# Nanobody variants against a Bradyrhizobium dinitrogenase iron-molybdenum cofactor biosynthesis domain-containing protein

Target sequence, possibly one domain of the full protein: MKIDSTTFGTITIDGKTYEHDVVVRLSGEIVKRKKKLSKKLHGTSHVLSEDEARFLFERGCDQVVIGSGQMGNVHLSPEAEAYFERKGCEVLLKPTPEAIQMFNRSRARRIGLFHVTC

Starting nanobody (VHH): QVQLVESGGGLVQAGGSLRLSCAASGFTFSKNSMWWYRQAPGKEREWVAAITRSGGRTWYADSVKGRFTISRDNAKNTVYLQMNSLKPEDTAVYYCNVIVELPGDGAGYYWGQGTQVTVSA

Co-folded model of the target and the binder:
Amino acid sequence: MKIDSTTFGTITIDGKTYEHDVVVRLSGEIVKRKKKLSKKLHGTSHVLSEDEARFLFERGCDQVVIGSGQMGNVHLSPEAEAYFERKGCEVLLKPTPEAIQMFNRSRARRIGLFHVTC
Amino acid sequence: QVQLVESGGGLVQAGGSLRLSCAASGFTFSKNSMWWYRQAPGKEREWVAAITRSGGRTWYADSVKGRFTISRDNAKNTVYLQMNSLKPEDTAVYYCNVIVELPGDGAGYYWGQGTQVTVSA
């Protein structure tokens, strides 16, 4: 599977364009980001919560690639970072245009979360 | 305008206690989680504790678990850090932090000026 491109507000994956934040599972399945898991705890989806990290994590994951938006405004909370560390899962967090390149180049068993606006 | 003002730092002997306060203004305090960080001389800033907007959940760095307690009083727009069984390695400037959602799908990241904690042997 290949992440083809991103524009402000969109991401195109295997020729299909999504107009919302997406999660790419280990299987390659594309699902919608669960922003509520962060908004409920912290009052904003710009800080990725431990609960959202638990939703993202899959057993056997070596790497999570996070596209933080076109302007890089999404951050991983320190408690969510600690969660991935305990699971042995490396976090790669970059602005979304860079993150999709990293995701495509990676040979690891990886998941992706891609914020497509700011 | 978002402002965070830490207080309560000082000099204390090892084994002692201090309570830090962070007074917040310029945003809706009860809608936002709060974090404490610290920075020792020559080291990078490190996370200490976090508390949800309601106060219903808390998290701690391993180095402070069982010794430090984060709490909040939403009526007073204040977050606290109770520090017990202090060690010399807890010597640092302590900062509170908030992340506020801004118009246009943006985020504002705000820090206080910090308060010095010095723990003598």

## The site

All structures and outcomes here come from computation, and none has been measured in an experiment. Residues are numbered sequentially along each chain, not by an antibody scheme.

The site includes the target's helical residues K40, L41 and H42, a following loop with T44, H46 and V47, and the acidic pair E50 and D51. H75, P78, E79 and the C-terminal T117 and C118 complete it.

The starting binder meets the region around L41 and H42 with S33 and W35 of CDR1 and T52, R53, R57 and W59 of CDR2. Its framework residue W47 rests against the target's P78 and E79, while CDR3 covers T44, H46, V47, H75 and the C-terminus.

Each variant is made from and compared with the template, meaning the best design so far.

## K to R at position 31

Relative to the template, the variant with K to R at position 31 probably binds about the same. Both side chains at this CDR1 position only graze the target's H42 and G43. Exchanging one long, positive residue for another at the rim seems to matter little, and the template keeps K31.

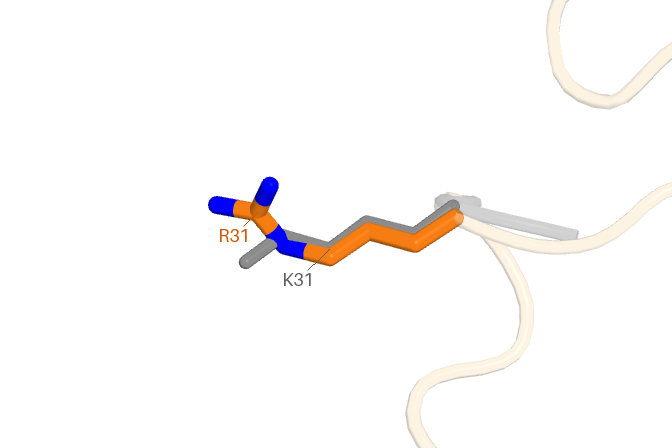
K to R at position 31, with the old side chain gray and the new one orange; target residues, blue in the close-ups, are too distant to be drawn here. Dashes in these pictures mark polar contacts in a single prediction; some don't hold up in repeat predictions, and the text doesn't count them.

## S to N at position 54 and Y to R at position 109

Binding with S to N at position 54 and Y to R at position 109 is predicted to improve. Position 54 in CDR2 has no lasting contact with the target before or after. In CDR3, Y109 lies against the target's H75, whereas R109 only brushes H75 and L76. The binder's E101 trades its packing against the target's H46 for a hydrogen bond to it.

That bond may help, but the contacts do not clearly explain the gain, and neither change can be credited alone. Both enter the template.

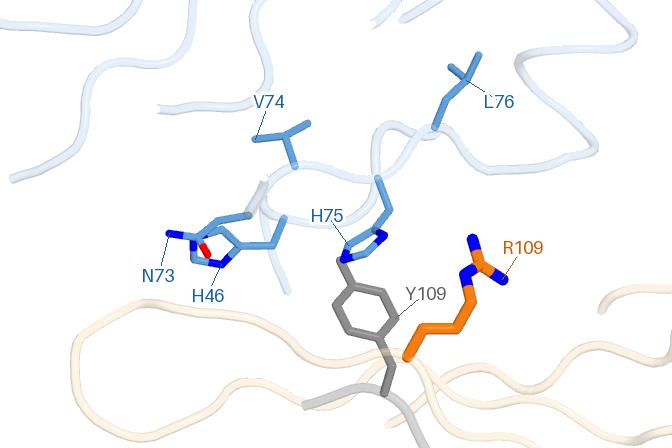
Y to R at position 109, with target residues H46, N73, V74, H75 and L76.

## R to W at position 57 and D to E at position 105

After R to W at position 57 and D to E at position 105, predicted binding deteriorates sharply. R57 in CDR2 lies along the target's L41 and forms salt bridges with E50 and D51. The uncharged W57 keeps only the L41 contact.

In CDR3, the backbone of D105 hydrogen-bonds to the target's H46, but E105, with the same charge on a longer side chain, makes no stable contact. Either change could be responsible, and both are dropped.

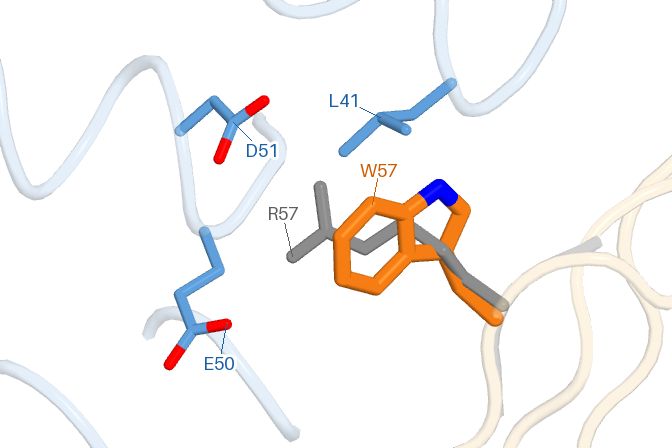
R to W at position 57, with target residues L41, E50 and D51.

## R to N at position 53 and A to P at position 107

In the variant with R to N at position 53 and A to P at position 107, predicted recognition of the target is poorer. R53 in CDR2 rests on the target's G43, while the shorter N53 only skims K40 and L41. P107 in CDR3 keeps alanine's contact with the target's H46 and adds N73, and the binder's W59 gains contact with E50.

However, the binder's E101 stops packing against T44, and D105 loses its backbone hydrogen bond to H46. Proline restricts the backbone and may reshape CDR3, though its effect cannot be separated from that of N53. The template stays.

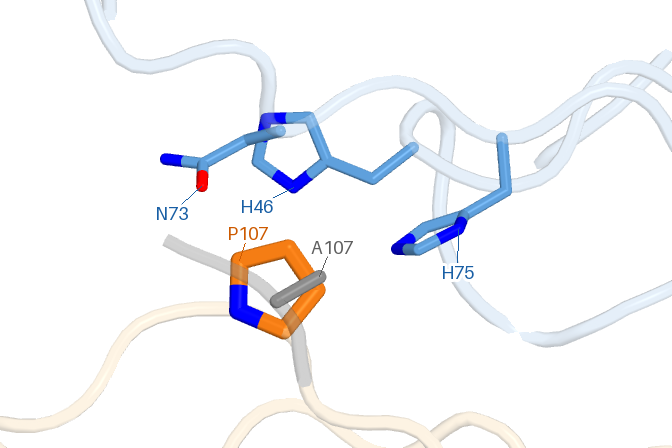
A to P at position 107, with target residues H46, N73 and H75.

## I to L at position 99

Our model suggests that I to L at position 99 greatly hinders recognition of the target. Both residues at this CDR3 position sit against the target's V47 and H75, so the contacts do not account for the drop. Isoleucine branches closer to the backbone than leucine, and its exact shape may matter as well as its hydrophobicity. I99 is kept.

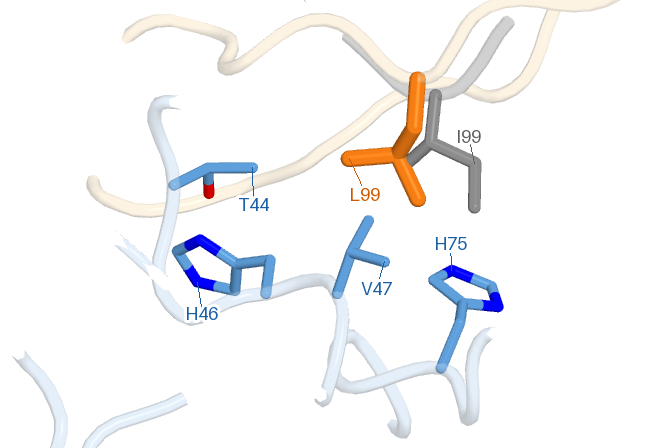
I to L at position 99, with target residues T44, H46, V47 and H75.

## G to M at position 106

If G to M at position 106 is made, binding is expected to be better. G106 in CDR3 has no side chain and makes only marginal contact with the target's H46 and N73. M106 reaches M71, N73 and C118, and the backbone of the binder's A107 gains a hydrogen bond to N73.

The flexible, nonpolar methionine probably covers surface that glycine leaves bare, including the target's sulfur-containing side chains. M106 joins the template.

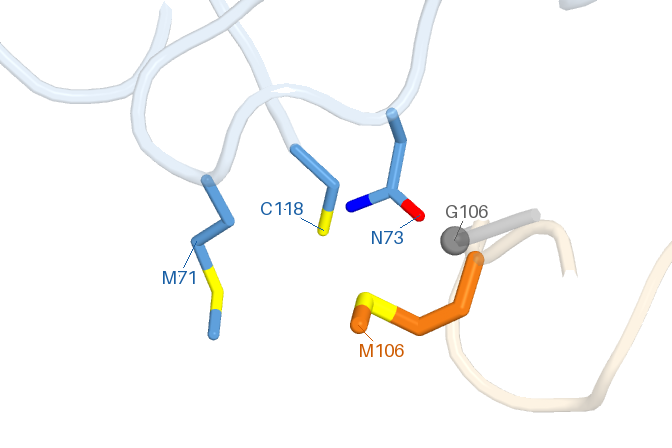
G to M at position 106, with target residues M71, N73 and C118.

## S to P at position 33

Compared with the template, the variant with S to P at position 33 probably binds far worse. S33 in CDR1 nestles against the target's H42 and hydrogen-bonds to it and to the backbone of L41. P33 still touches H42 but makes neither bond. The binder also loses R53's contact with G43 and A107's backbone bond to N73.

Proline has no hydroxyl or backbone NH to donate, which likely makes it a poor partner for these polar groups. S33 stays.

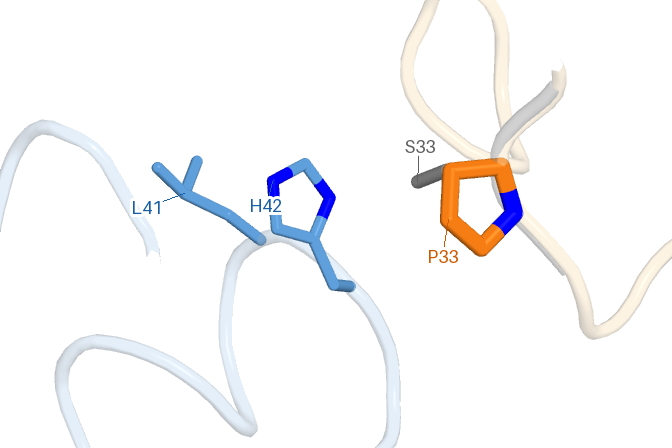
S to P at position 33, with target residues L41 and H42.

## S to K at position 33 and I to G at position 99

Binding with S to K at position 33 and I to G at position 99 is predicted to worsen greatly. The model cannot place this binder reliably, so its new contacts are unknown.

Lysine puts a long, charged chain where S33 bonds to the target's L41 and H42, and glycine removes the side chain that meets V47 and H75. Either could disrupt the interface, and neither is carried forward.

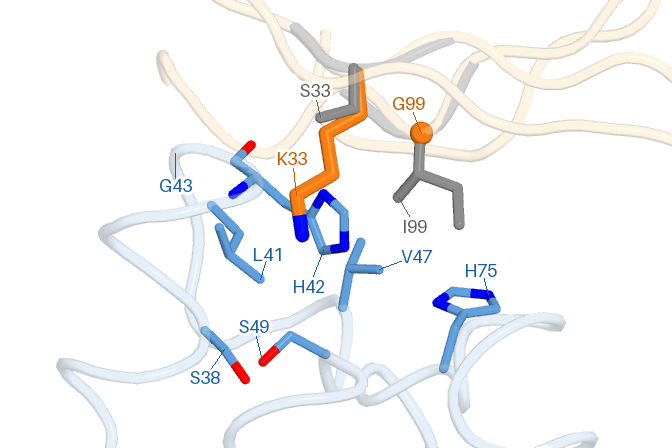
S to K at position 33 and I to G at position 99, laid onto the template's pose, with target residues including L41, H42, V47 and H75.

## A to G at position 50 and E to Y at position 101

Predicted binding falls steeply after A to G at position 50 and E to Y at position 101, and no trustworthy arrangement of the complex emerges. In the template, A50 in CDR2 only grazes the target's E79, while E101 in CDR3 hydrogen-bonds to T44 and H46.

Replacing that carboxylate with a bulky ring is the more obvious suspect, but glycine could also loosen the binder's strand. The two are not tested apart, and the template stands.

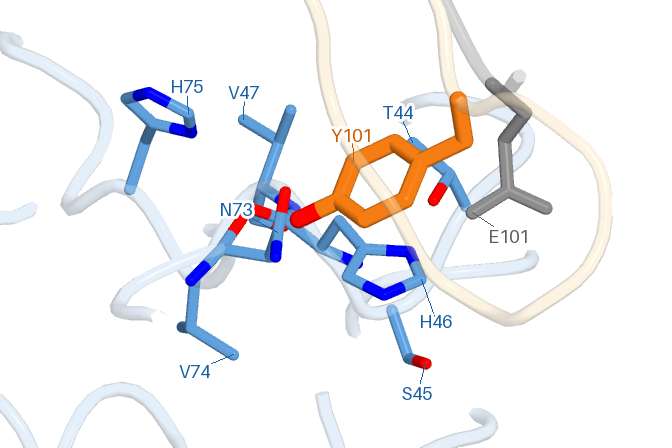
E to Y at position 101, laid onto the template's pose, with target residues including T44, H46, V47 and H75.

## I to S at position 99

In the variant with I to S at position 99, modelled recognition is much poorer. Where I99 fits against the target's V47 and H75, the small, polar S99 hardly reaches them or T44.

Other binder residues shift. R53 leaves G43 and bonds to the backbone of K40, E101 loses its bond to H46 and forms a salt bridge with K39, M106 leaves N73, and R109 settles on H75. The new contacts apparently do not compensate. Together with the leucine result, this suggests a need for both nonpolar bulk and a particular shape, and I99 remains.

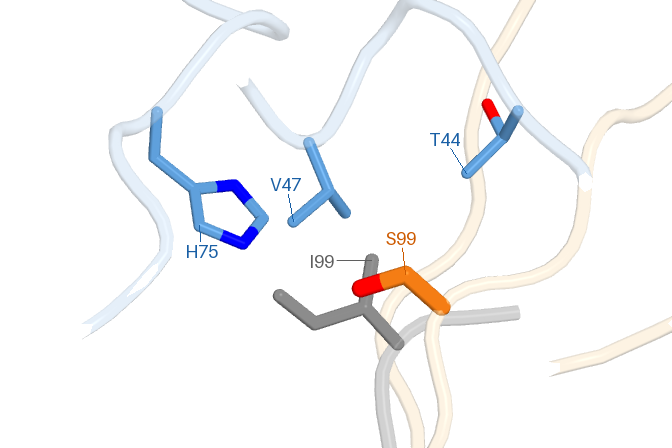
I to S at position 99, with target residues T44, V47 and H75.

## T to S at position 52 and R to Q at position 109

Our model suggests that T to S at position 52 with R to Q at position 109 enhances recognition. S52 in CDR2 keeps threonine's contact with the target's L41. Its neighbor R53 moves off G43 onto L41 and hydrogen-bonds to the backbones of K40 and L41. In CDR3, Q109 lies against the target's H75, which R109 only brushes.

Removing a methyl group may let CDR2 sit closer, and neutral glutamine may suit H75 better than arginine does. Their contributions cannot be separated, and both enter the template.

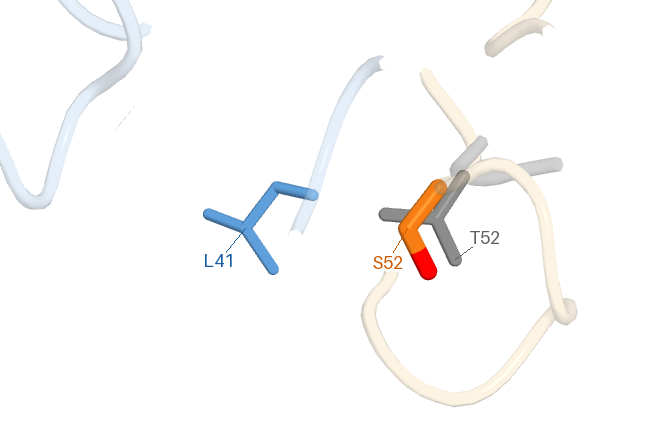
T to S at position 52, with target residue L41.

## A to H at position 50

If A to H at position 50 is made, binding is likely to be far poorer. A50 scarcely meets the target's E79, whereas H50 hydrogen-bonds to it and presses against P78.

The binder's W35, however, loses its bond to E79 and its contact with H42, and picks up S77. S33 exchanges its bond to the L41 backbone for a backbone bond with H42, and E101 gains a salt bridge with K39. The histidine ring probably crowds W35, so its own contacts come at the expense of established ones. A50 is kept.

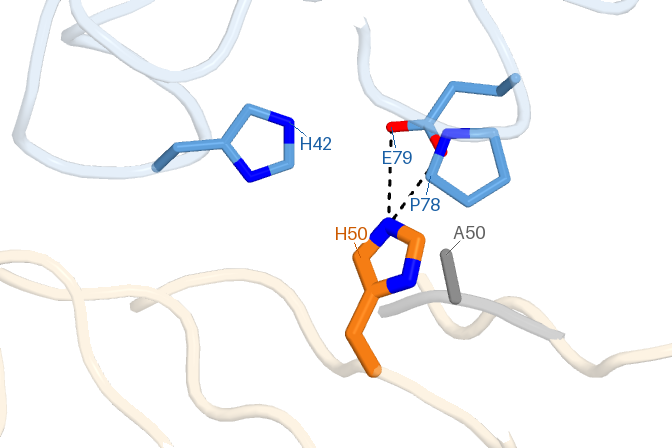
A to H at position 50, with target residues H42, P78 and E79.

## S to K at position 33

Relative to the template, the variant with only S to K at position 33 probably binds far worse. The model finds no dependable placement for it, so lysine is enough to cause this without a change at position 99.

The space beside the target's L41 and H42 seems too tight for a long, charged chain. With the proline result, this points to a residue that is both small and able to hydrogen-bond. The template keeps S33.

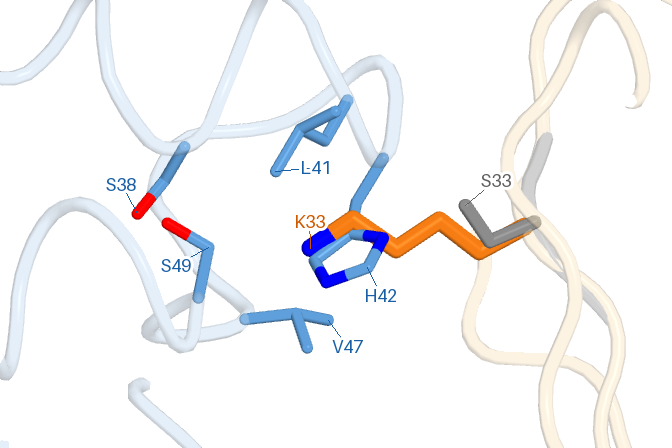
S to K at position 33, laid onto the template's pose, with target residues S38, L41, H42, V47 and S49.

## R to W at position 57 and D to I at position 105

Binding with R to W at position 57 and D to I at position 105 is predicted to worsen sharply. W57 again touches the target's L41 without the salt bridges to E50 and D51. D105 hydrogen-bonds to H46 and T117 and rests against C118, while the nonpolar I105 holds no lasting contact.

The binder's R53, M106 and A107 also stop packing against L41, C118 and H46, respectively. Aspartate may anchor this part of CDR3, but both of its replacements come with W57, so the cause remains open. Neither change is kept.

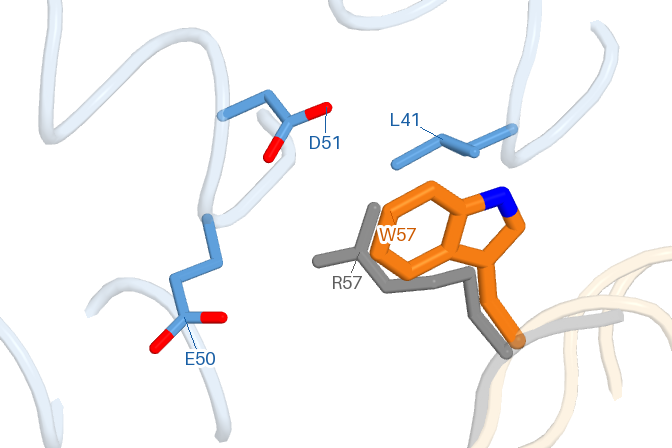
R to W at position 57, with target residues L41, E50 and D51.

## G to F at position 104

Predicted binding remains comparable after G to F at position 104. Both residues at this CDR3 position make only glancing contact with the target's C118. Unlike methionine at position 106, the added bulk finds no surface to cover and presumably points away. The template keeps G104.

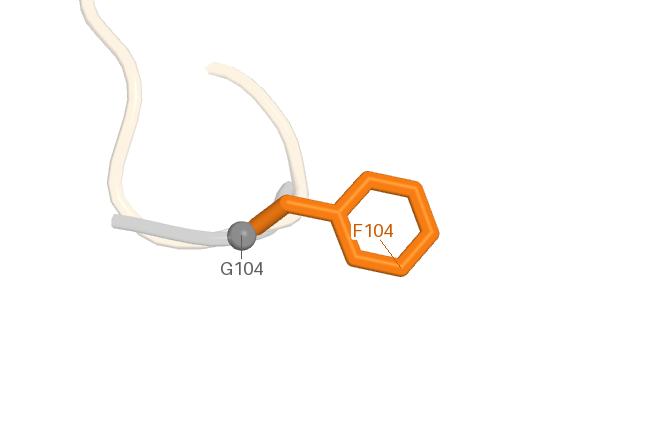
G to F at position 104, with no target residue near enough to be drawn.

## R to Y at positions 53 and 57

In the variant with R to Y at positions 53 and 57, predicted recognition is intact. Y53 gives up arginine's bonds to the target's K40 and L41 backbones but spreads across L41, H42 and G43. Y57 keeps the L41 contact and loses the salt bridges to E50 and D51. The binder's S52 also leaves L41, and D105 loses its bond to T117.

The salt bridges therefore appear dispensable here, perhaps because Y53 compensates. Their loss alone may not explain the W57 variants, which could instead suffer from tryptophan's size or from replacing D105. The template is unchanged.

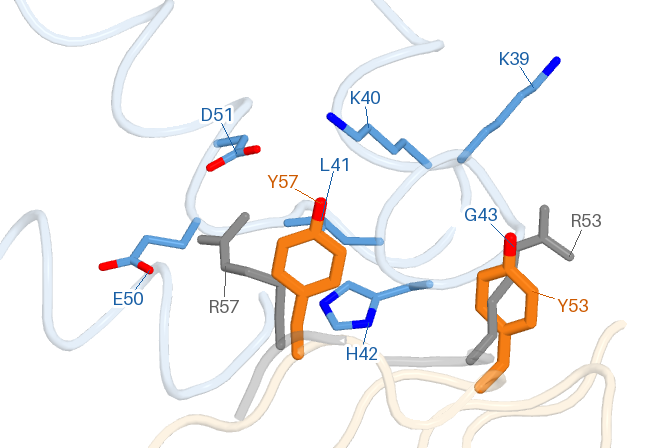
R to Y at positions 53 and 57, with target residues K39, K40, L41, H42, G43, E50 and D51.

## The final design

The best design carries T to S at position 52, S to N at position 54, G to M at position 106, and Y to Q, by way of R, at position 109. It is predicted to bind far better than the starting nanobody, with a confidently modelled interface.

Final sequence: QVQLVESGGGLVQAGGSLRLSCAASGFTFSKNSMWWYRQAPGKEREWVAAISRNGGRTWYADSVKGRFTISRDNAKNTVYLQMNSLKPEDTAVYYCNVIVELPGDMAGQYWGQGTQVTVSA

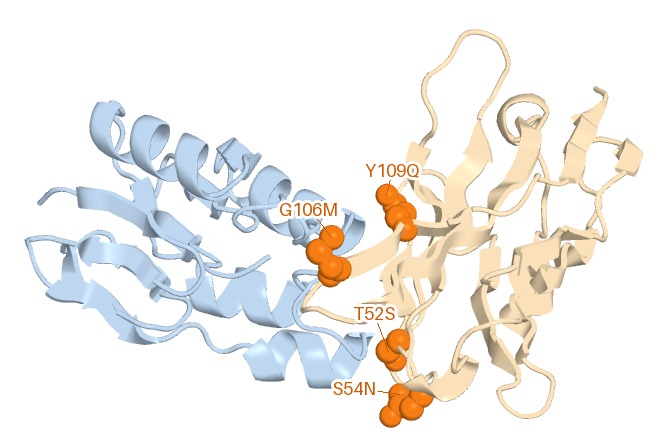
The final complex, with the target pale blue, the binder pale orange and the side chains that differ from the start as orange spheres.

## What this target wants from a binder

Around the target's L41 and H42, the predictions favor a small hydrogen-bonding serine at binder position 33. W35, W47 and W59 supply aromatic contact across the patch that extends to P78 and E79, although no variant replaces them. Alanine at position 50 appears to leave W35 the room it needs. Serine at position 52 is favored together with glutamine at position 109, and positions 53 and 57 accept a pair of arginines or a pair of tyrosines.

In CDR3, the predictions favor isoleucine at position 99 against the target's V47 and H75, and methionine at position 106 against N73 and C118. E101 and D105 provide hydrogen bonds to T44, H46 and T117 and look worth keeping, though neither is changed alone. Positions 31 and 104 tolerate the changes tried, with no predicted gain.

The predictions disfavor proline or lysine at position 33, histidine at position 50, and leucine or serine at position 99. They also disfavor W57 with E105 or I105, N53 with P107, and G50 with Y101. Overall, they favor added bulk where it reaches uncovered target surface without displacing existing contacts.